# Questions and Answers on a Designed Binder and a BppU Domain

Q: What stands out about this target site?

A: A tryptophan, set in a target strand with an arginine on either side of it. The target is a BppU N-terminal domain-containing protein from Streptosporangiaceae. The binder is a 74-residue miniprotein whose second strand pairs with that target strand, while its first and third strands reach the target's first few residues. All structures and binding effects here are computed, and no experiment has tested them.

Target sequence: MAGIYRLKIDQGSTVKRALRWLRNGVPVDLTGAKARMEIRTSAGGTLLHRLDTINGGLVLGGTDGTIQILIPAAASTAWGTLQGVYDLEVIFPDETVTRLIQGTVAISAEVTTGE

Starting binder sequence: MKKLEGIIMIIEDANGEVYIKEVLASLEKQLKKVKDKKEAKKYYKIAKKYIKEAKKQGYKVINIFFFYEKEKEQ

A model of the two together, with the target as the first chain:
Amino acid sequence: MAGIYRLKIDQGSTVKRALRWLRNGVPVDLTGAKARMEIRTSAGGTLLHRLDTINGGLVLGGTDGTIQILIPAAASTAWGTLQGVYDLEVIFPDETVTRLIQGTVAISAEVTTGE
Amino acid sequence: MKKLEGIIMIIEDANGEVYIKEVLASLEKQLKKVKDKKEAKKYYKIAKKYIKEAKKQGYKVINIFFFYEKEKEQ
């Protein structure tokens, strides 16, 4: 039951994306849950970046049903591709794993090149 | 044969917050088990109603789709 969501990333920019998960109008309780998200060049391809609740790339908002996606600017500067795929999984305290969203990643190349 | 499990609608508010809105068929009496594609058109009409309501409230509708339970072996 994964939603399809195209994630847009400006290469070299900090990405902050706020998500809220509702089920029949009610926020899903994420208390005690973990989350993980991998961005890859293709399904089964090279890992570009990993986000989870341990490394701080994903921050869950408990009873509010919120998930913040945080990608530091330095992470995308090093990617060798402007396209990728991802999925985002939530792991509940009872170990149920739900793939919430998946899709493509569209990466806008940096126009301004720095040192 | 796959039956409809629900609808996922992805919408965005004016602040850029993205909502993933599930409507589970098990919890919503207007949704039924879908056994063929003709019945799926009925659920597209319901989905249009959700889209219209979201737009009326000022949300941008990003995507909407149906998801179906997978058949499980016994």
């Amino acid at each position: 039951m994964a939603g399809i969501y195209r994630l847009k990333i400006d290469q070299g920019s900090t990405v902050k994306r706020a998500l809220r998960w509702l089920r029949n109008g009610v926020p899903v309780d994420l208390t005690g849950a973990k989350a993980r998200m991998e961005i890859r060049t293709s399904a089964g391809g090279t890992l570009l970046h990993r986000l989870d609740t341990i490394n701080g790339g994903l921050v869950l908002g408990g009873t509010d049903g919120t998930i913040q996606i945080l990608i530091p600017a330095a992470a995308s500067t090093a990617w060798g591709t402007l396209q990728g795929v991802y999925d985002l999984e939530v792991i509940f305290p009872d170990e149920t794993v739900t793939r919430l969203i998946q899709g493509t990643v569209a990466i806008s190349a940096e126009v301004t090149t720095g040192e | 044969m796959k039956k409809l499990e629900g609808i996922i609608m992805i919408i965005e508010d004016a602040n850029g917050e993205v909502y993933i809105k599930e409507v589970l068929a098990s919890l919503e009496k207007q949704l039924k088990k879908v056994k063929d594609k003709k019945e799926a058109k009925k659920y597209y009409k319901i989905a249009k109603k959700y889209i219209k309501e979201a737009k009326k409230q000022g949300y941008k509708v990003i995507n909407i789709f149906f998801f179906y339970e997978k058949e499980k072996e016994q």

Each candidate below carries swaps made on the working design, meaning the best version so far. Swaps that improve the prediction are kept.

## 1. p.Glu17Lys/p.Tyr19Arg

Q: Binder Glu17 and Tyr19 lie on the second strand, and both pack on target Arg20. Glu17 also forms a salt bridge with it. What happens when they become Lys and Arg?

A: The candidate is much less likely to bind, by the model, so the working design stays. No reliable placement emerges, so the new contacts can't be read. A likely reason is charge: both swaps bring a positive side chain towards a positive arginine, and one removes the negative partner.

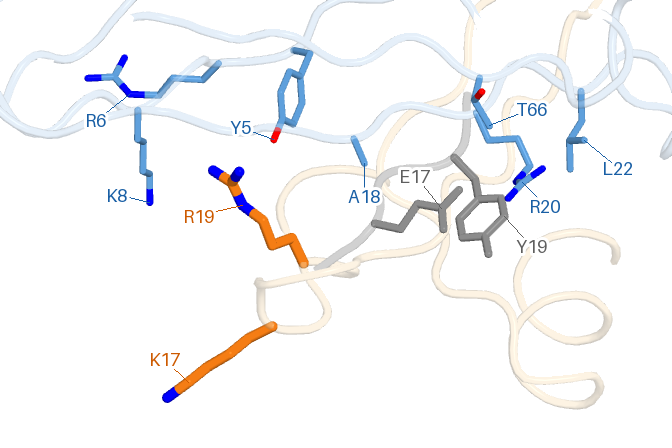
Close-up of p.Glu17Lys/p.Tyr19Arg laid onto the earlier pose, with old side chains gray, new ones orange and target residues, including Ala18, Arg20 and Leu22, blue. Each close-up shows one of several predicted models, with close polar atoms joined by dashes; the text follows the consensus of the predictions, so the two can differ.

## 2. p.Glu17Gln/p.Leu24Ser

Q: What if Glu17 becomes neutral Gln, and Leu24, near the end of the same strand, becomes Ser?

A: Predicted affinity barely moves, and the working design stays. Gln17 loses the salt bridge to target Arg20 but keeps packing on Ala18 and adds a side-chain hydrogen bond to that residue's backbone. Ser24 gives up Leu24's packing on target Arg23, keeps the backbone hydrogen bond to Asn24 and adds one from its side chain. The new polar contacts may offset the lost ones.

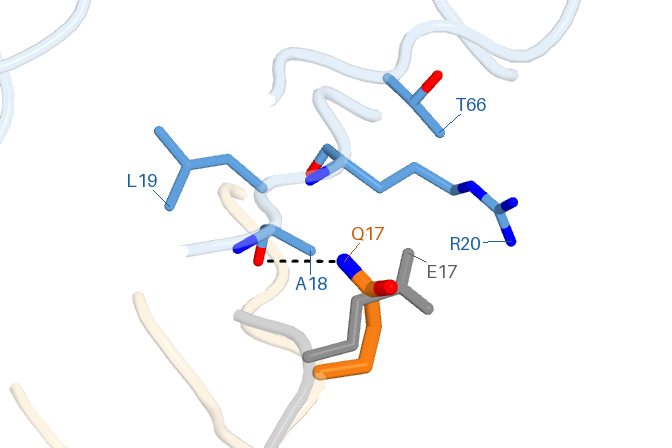
Close-up of p.Glu17Gln near target Ala18, Leu19 and Arg20.

## 3. p.Ile20Leu/p.Leu24Asp

Q: Ile20, mid-strand in the binder, packs on target Leu19, Leu100 and Ile101, and its backbone bonds to Arg20 and Leu22. What do Leu here and Asp at position 24 do?

A: Together they are predicted to destabilize the complex severely, and neither is kept. The model finds no dependable pose, so the contacts don't explain the loss. Nor can it be assigned to one swap: Leu20 is a subtle change of shape, while Asp24 puts a charge where a greasy side chain was.

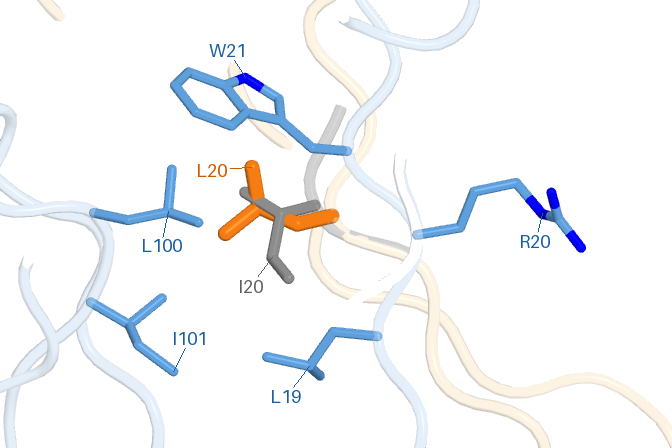
Close-up of p.Ile20Leu near target Leu19, Trp21, Leu100 and Ile101.

## 4. p.Val18Ile/p.Glu22Met

Q: Binder Val18 packs on target Tyr5 and Leu19. Glu22 hydrogen-bonds to Trp21 and forms a salt bridge with Arg23. What if they become Ile and Met?

A: Predicted binding is far weaker, and the working design is unchanged. Again the pose can't be trusted. Methionine cannot replace Glu22's side-chain hydrogen bond to target Trp21, which may contribute, though the larger Ile18 could also be at fault.

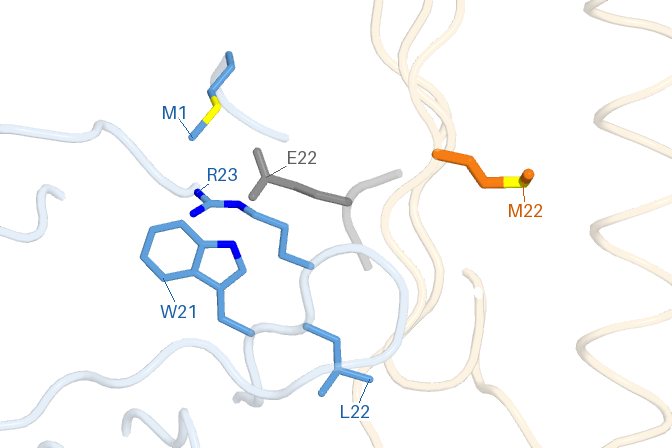
Close-up of p.Glu22Met laid onto the earlier pose, near target Trp21, Leu22 and Arg23.

## 5. p.Ile20Leu/p.Lys21Tyr

Q: Leu20 returns, now beside a swap of Lys21, which packs on target Leu22. How does Tyr21 fare with it?

A: The pair is predicted to diminish binding sharply, so it is dropped. With no credible pose, the contacts give no reason. Leu20 is common to this candidate and an earlier one with the same fate, which raises suspicion about it without proving anything.

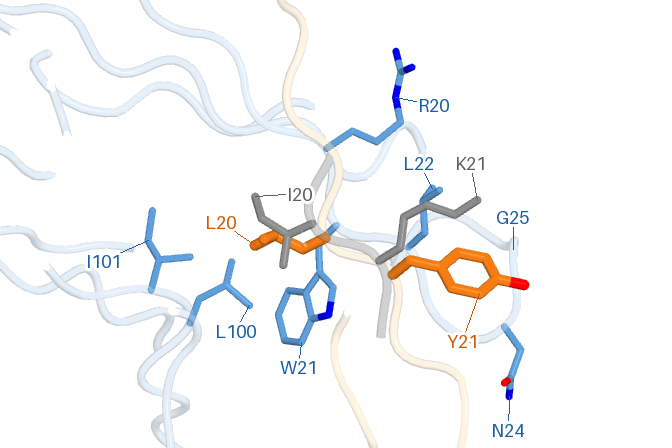
Close-up of p.Ile20Leu/p.Lys21Tyr near target Trp21, Leu22, Leu100 and Ile101.

## 6. p.Gly6Lys/p.Glu17Thr

Q: Gly6, on the binder's first strand, has no steady target contact. What if it becomes Lys while Glu17 becomes Thr?

A: Predicted affinity rises, and both swaps join the working design. Lys6 only grazes target Met1. Thr17 still packs on Ala18 but gives up the salt bridge and packing with Arg20, and binder Ile8 loses its contact with Gly3. The contacts therefore don't explain the gain, though they suggest that the salt bridge at position 17 is dispensable.

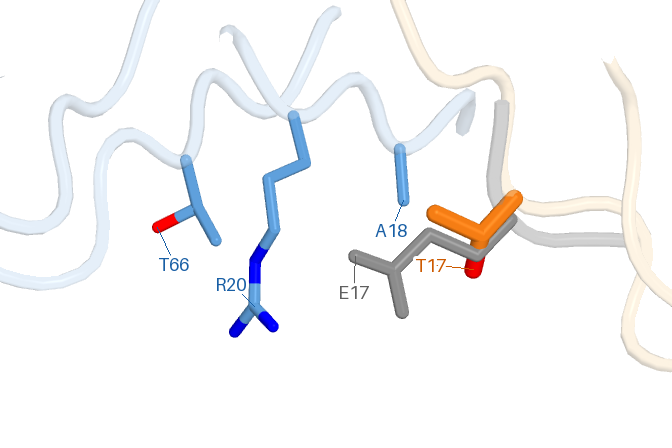
Close-up of p.Glu17Thr near target Ala18 and Arg20.

## 7. p.Val18Glu/p.Phe65Ile

Q: What follows when Val18 becomes Glu, and Phe65, a third-strand residue packing on target Gly3 and Ile4, becomes Ile?

A: The candidate is far less likely to bind, by the model, and the working design stands. No firm pose is found. Glu18 would place a charge where Val18 sits against target Tyr5 and Leu19, a plausible source of trouble, but the part played by Ile65 remains unknown.

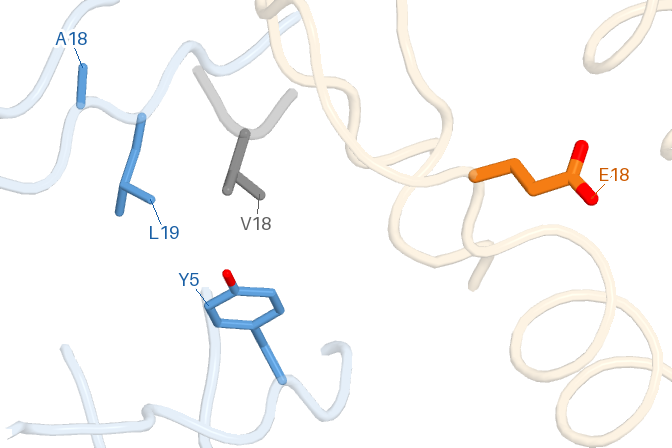
Close-up of p.Val18Glu laid onto the earlier pose, near target Tyr5, Ala18 and Leu19.

## 8. p.Ile20Leu/p.Lys21His

Q: What if Leu20 is paired with His21 instead?

A: The complex is predicted to be strongly destabilized, and the swaps are discarded. This time the contacts are readable. Leu20 keeps its backbone bonds and its packing on target Leu100 and Ile101 but loses Leu19. His21 still packs on Leu22 and adds a side-chain hydrogen bond to the backbone of Gly25, while binder Glu22 gains packing on Trp21. So small a loss hardly accounts for so large a drop.

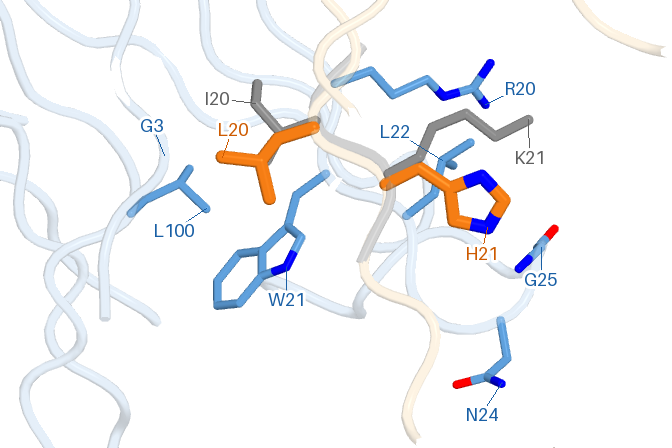
Close-up of p.Ile20Leu/p.Lys21His near target Arg20, Leu22, Gly25 and Leu100.

## 9. p.Glu22Gln/p.Val23Ile

Q: Glu22 becomes its neutral counterpart Gln, and neighboring Val23, which lightly touches target Asn24, becomes Ile. What changes?

A: Predicted binding is stronger, and both swaps are carried forward. Gln22 gives up the salt bridge and packing with target Arg23, but keeps the hydrogen bond to Trp21 and now packs on it too. Ile23 touches Asn24 as lightly as before, and Ile8 regains Gly3. A neutral polar side chain may suit the tryptophan, though Ile23 could share the credit.

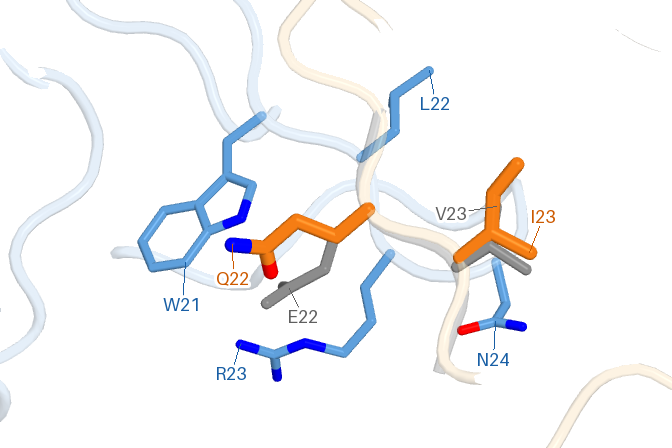
Close-up of p.Glu22Gln/p.Val23Ile near target Trp21, Arg23 and Asn24.

## 10. p.Ile8Leu/p.Phe65Leu

Q: Ile8, on the first strand, packs on target Gly3, and Phe65 packs on Gly3 and Ile4. What if both become Leu?

A: Predicted affinity falls, and the working design remains. Both leucines keep the contacts of the residues they replace, so the contact pattern gives no explanation, and the two swaps can't be told apart.

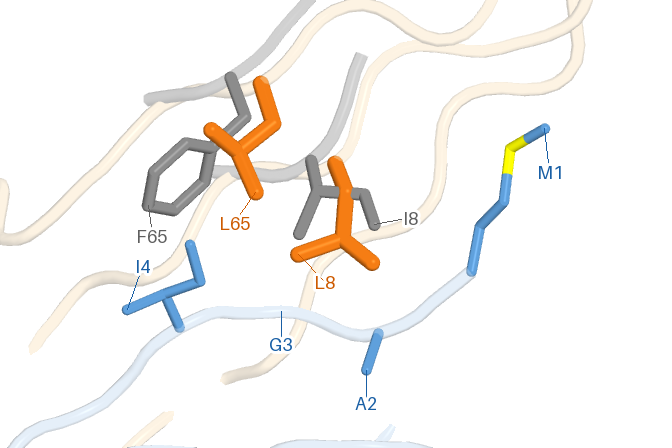
Close-up of p.Ile8Leu/p.Phe65Leu near target Met1, Ala2, Gly3 and Ile4.

## 11. p.Gly16Glu/p.Phe65Val

Q: Gly16, at the start of the second strand, brushes target Ala18. What do Glu there and Val at position 65 do?

A: They are predicted to diminish binding greatly, and are not kept. The binder settles in a different pose. Glu16 has no steady target contact, and Val65 packs on Tyr5 rather than Gly3 and Ile4. Because the whole placement shifts, the loss can't be traced to either side chain.

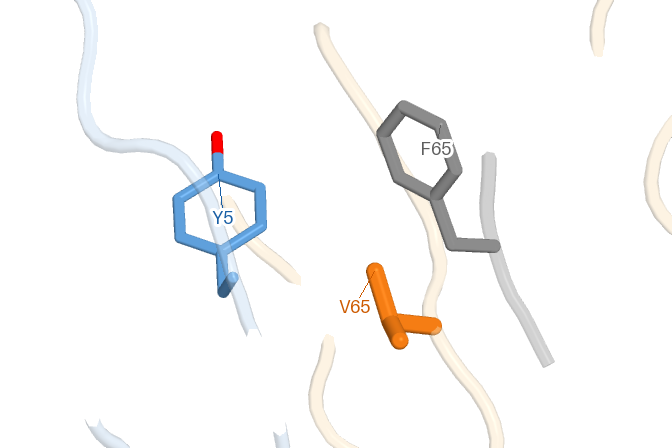
Close-up of p.Phe65Val near target Tyr5, with the old binder laid onto the new pose.

## 12. p.Ile20Ala/p.Glu28Asn

Q: What if Ile20 shrinks to Ala, while Glu28, a loop residue lightly touching target Asn24, becomes Asn?

A: By the model, this candidate is much less likely to bind, and the working design holds. No pose is convincing. Alanine is probably too small to fill Ile20's place against target Leu19, Leu100 and Ile101. Glu28 has little contact to lose, but its swap isn't tested alone.

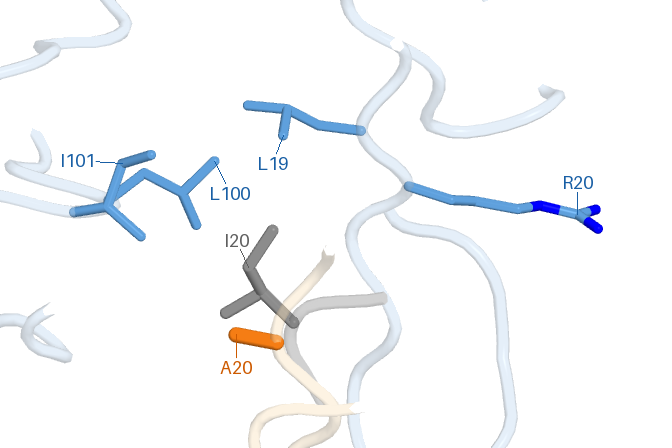
Close-up of p.Ile20Ala laid onto the earlier pose, near target Leu19, Leu100 and Ile101.

## 13. p.Asp36Gly/p.Phe65Gln

Q: Asp36 sits in a loop away from the target. What if it becomes Gly while Phe65 becomes Gln?

A: The pair is predicted to stabilize the complex, and both swaps are retained. Gln65 still packs on target Gly3 and Ile4, and its side chain adds hydrogen bonds to the backbones of Ala2 and Ile4. Those polar contacts, impossible for phenylalanine's side chain, may explain the gain. Gly36 touches nothing on the target, but any effect on the binder's own fold is unresolved.

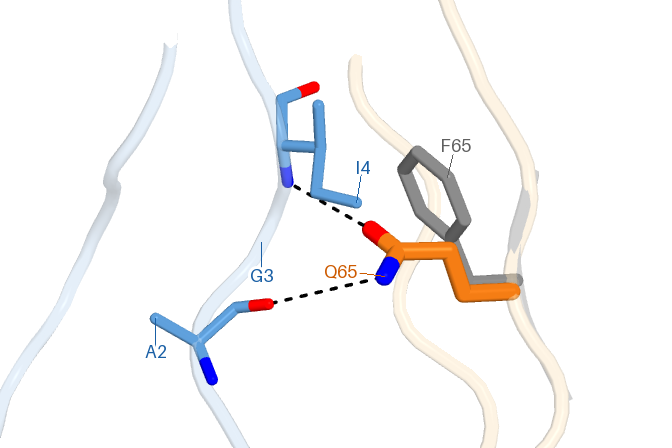
Close-up of p.Phe65Gln near target Ala2, Gly3 and Ile4.

## 14. p.Phe66Leu/p.Glu73Asn

Q: Phe66, on the third strand, and Glu73, near the chain's end, have no steady target contact. Do Leu and Asn matter there?

A: Predicted binding is essentially unchanged, and the working design stays. Neither new residue reaches the target; the one gain is binder Tyr19 packing on Leu22. Little change is unsurprising for positions away from the interface.

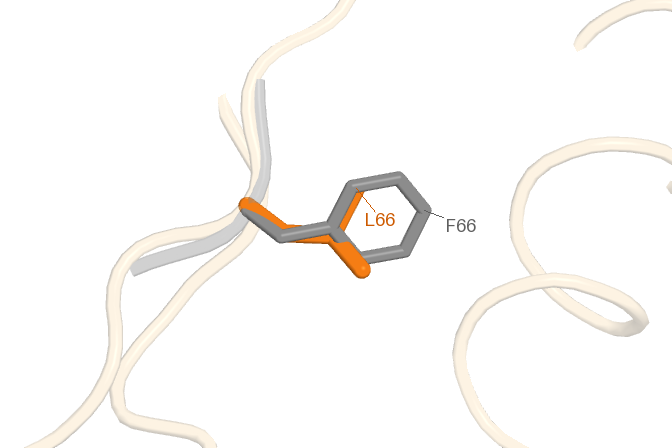
Close-up of p.Phe66Leu, with no target residue close enough to be drawn.

## 15. p.Val18Ile/p.Tyr19Gln

Q: Ile18 returns, this time with Tyr19, which packs on target Arg20, changed to Gln. What is the effect?

A: Predicted affinity falls steeply, and neither swap is kept. Ile18 preserves every contact of Val18. Gln19 leaves Arg20 for Leu22, and Lys21 loses Leu22. Lys6 gains a side-chain hydrogen bond to Met1's backbone and Thr17 packs on Leu19, without rescuing the prediction. Losing the aromatic ring beside Arg20 is a plausible cause, but Ile18 isn't cleared.

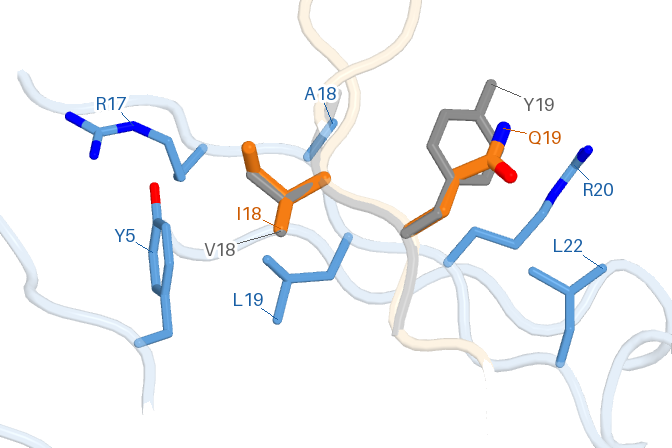
Close-up of p.Val18Ile/p.Tyr19Gln near target Tyr5, Leu19, Arg20 and Leu22.

## 16. p.Lys21Arg/p.Glu28Ser

Q: What if Lys21 becomes Arg, keeping its positive charge, and Glu28 becomes Ser?

A: The complex is predicted to be about as stable as before, so the working design is left alone. Arg21 packs on target Leu22 just as Lys21 does, and Ser28 still grazes Asn24. Similar charge and unchanged contacts fit the flat result.

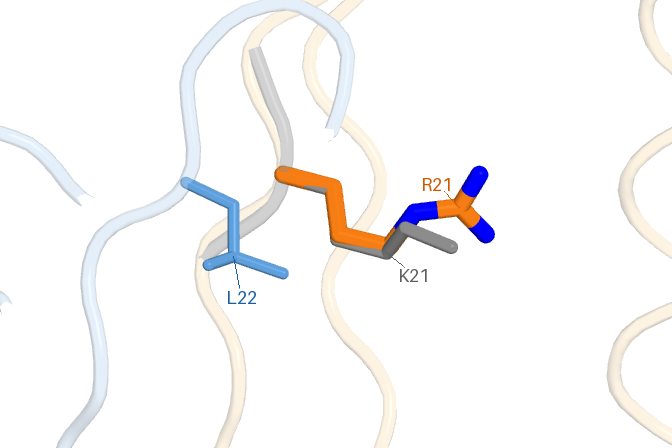
Close-up of p.Lys21Arg near target Leu22.

## 17. p.Ile10Thr/p.Ile20Phe

Q: Ile10, on the first strand, packs on target Gly3 and Tyr5. What if it becomes Thr while Ile20 becomes Phe?

A: Predicted binding is far weaker, and the swaps are rejected. Thr10 only skims Ile4 and Tyr5. Phe20 keeps its backbone bonds, Leu100 and Ile101, and gains Gly3 and Trp21, but loses Leu19. Gln22 gains Arg23, while Ile8 loses Gly3 and Asn63 loses its side-chain hydrogen bond to Ile4's backbone. The bulkier Phe20 may disturb its surroundings, with Thr10 adding to the damage.

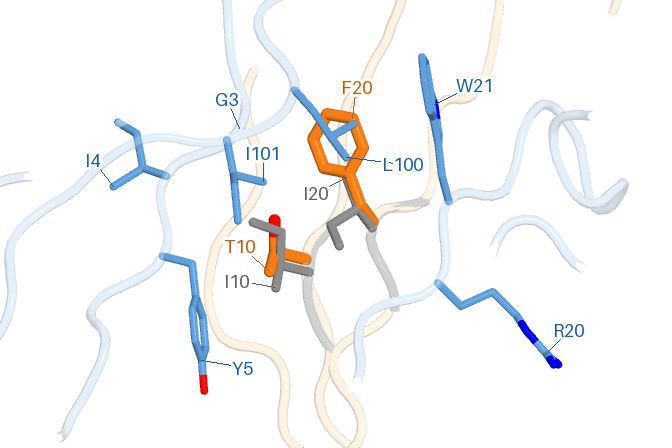
Close-up of p.Ile10Thr/p.Ile20Phe near target Gly3, Tyr5, Trp21, Leu100 and Ile101.

## The final design

Q: Which version is the overall best?

A: It is the working design left by p.Asp36Gly/p.Phe65Gln, which also carries p.Gly6Lys/p.Glu17Thr and p.Glu22Gln/p.Val23Ile. Its predicted binding is far stronger than the starting design's, with a confidently modeled interface.

Final binder sequence: MKKLEKIIMIIEDANGTVYIKQILASLEKQLKKVKGKKEAKKYYKIAKKYIKEAKKQGYKVINIQFFYEKEKEQ

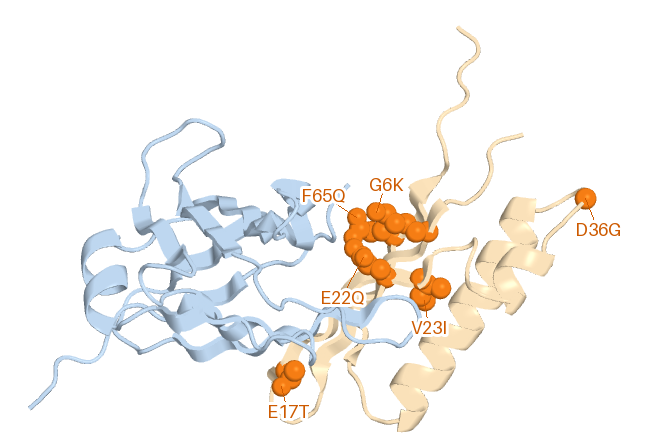
The whole final complex, with the target pale blue, the binder pale orange and the side chains that differ from the start shown as orange spheres.

## What this target wants from a binder

Q: Which positions carry the interface, and what does each need?

A: The predictions favor a second strand that pairs with target residues 18 to 24. Position 20 wants Ile against Leu19, Leu100 and Ile101: Leu, Ala and Phe all come with large predicted losses, though always beside another swap. Position 18 favors Val, with Ile and Glu both appearing only in failing pairs. Position 19 favors Tyr on Arg20. At position 22, a neutral polar Gln suits Trp21, while Met, which can't make that side-chain hydrogen bond, appears in a losing pair.

Position 17 tolerates losing its salt bridge, and Thr is the version kept. Position 21 accepts Lys or Arg; Tyr and His are tried only beside Leu20, so they remain unjudged. Near the target's first residues, Ile at positions 8 and 10 and Gln at position 65 are favored.

Q: What is best avoided?

A: The predictions advise against bringing extra positive charge up to Arg20, placing a charge at position 18, or changing the size or shape of Ile20. Since every candidate combines two swaps, these remain leanings, not isolated effects.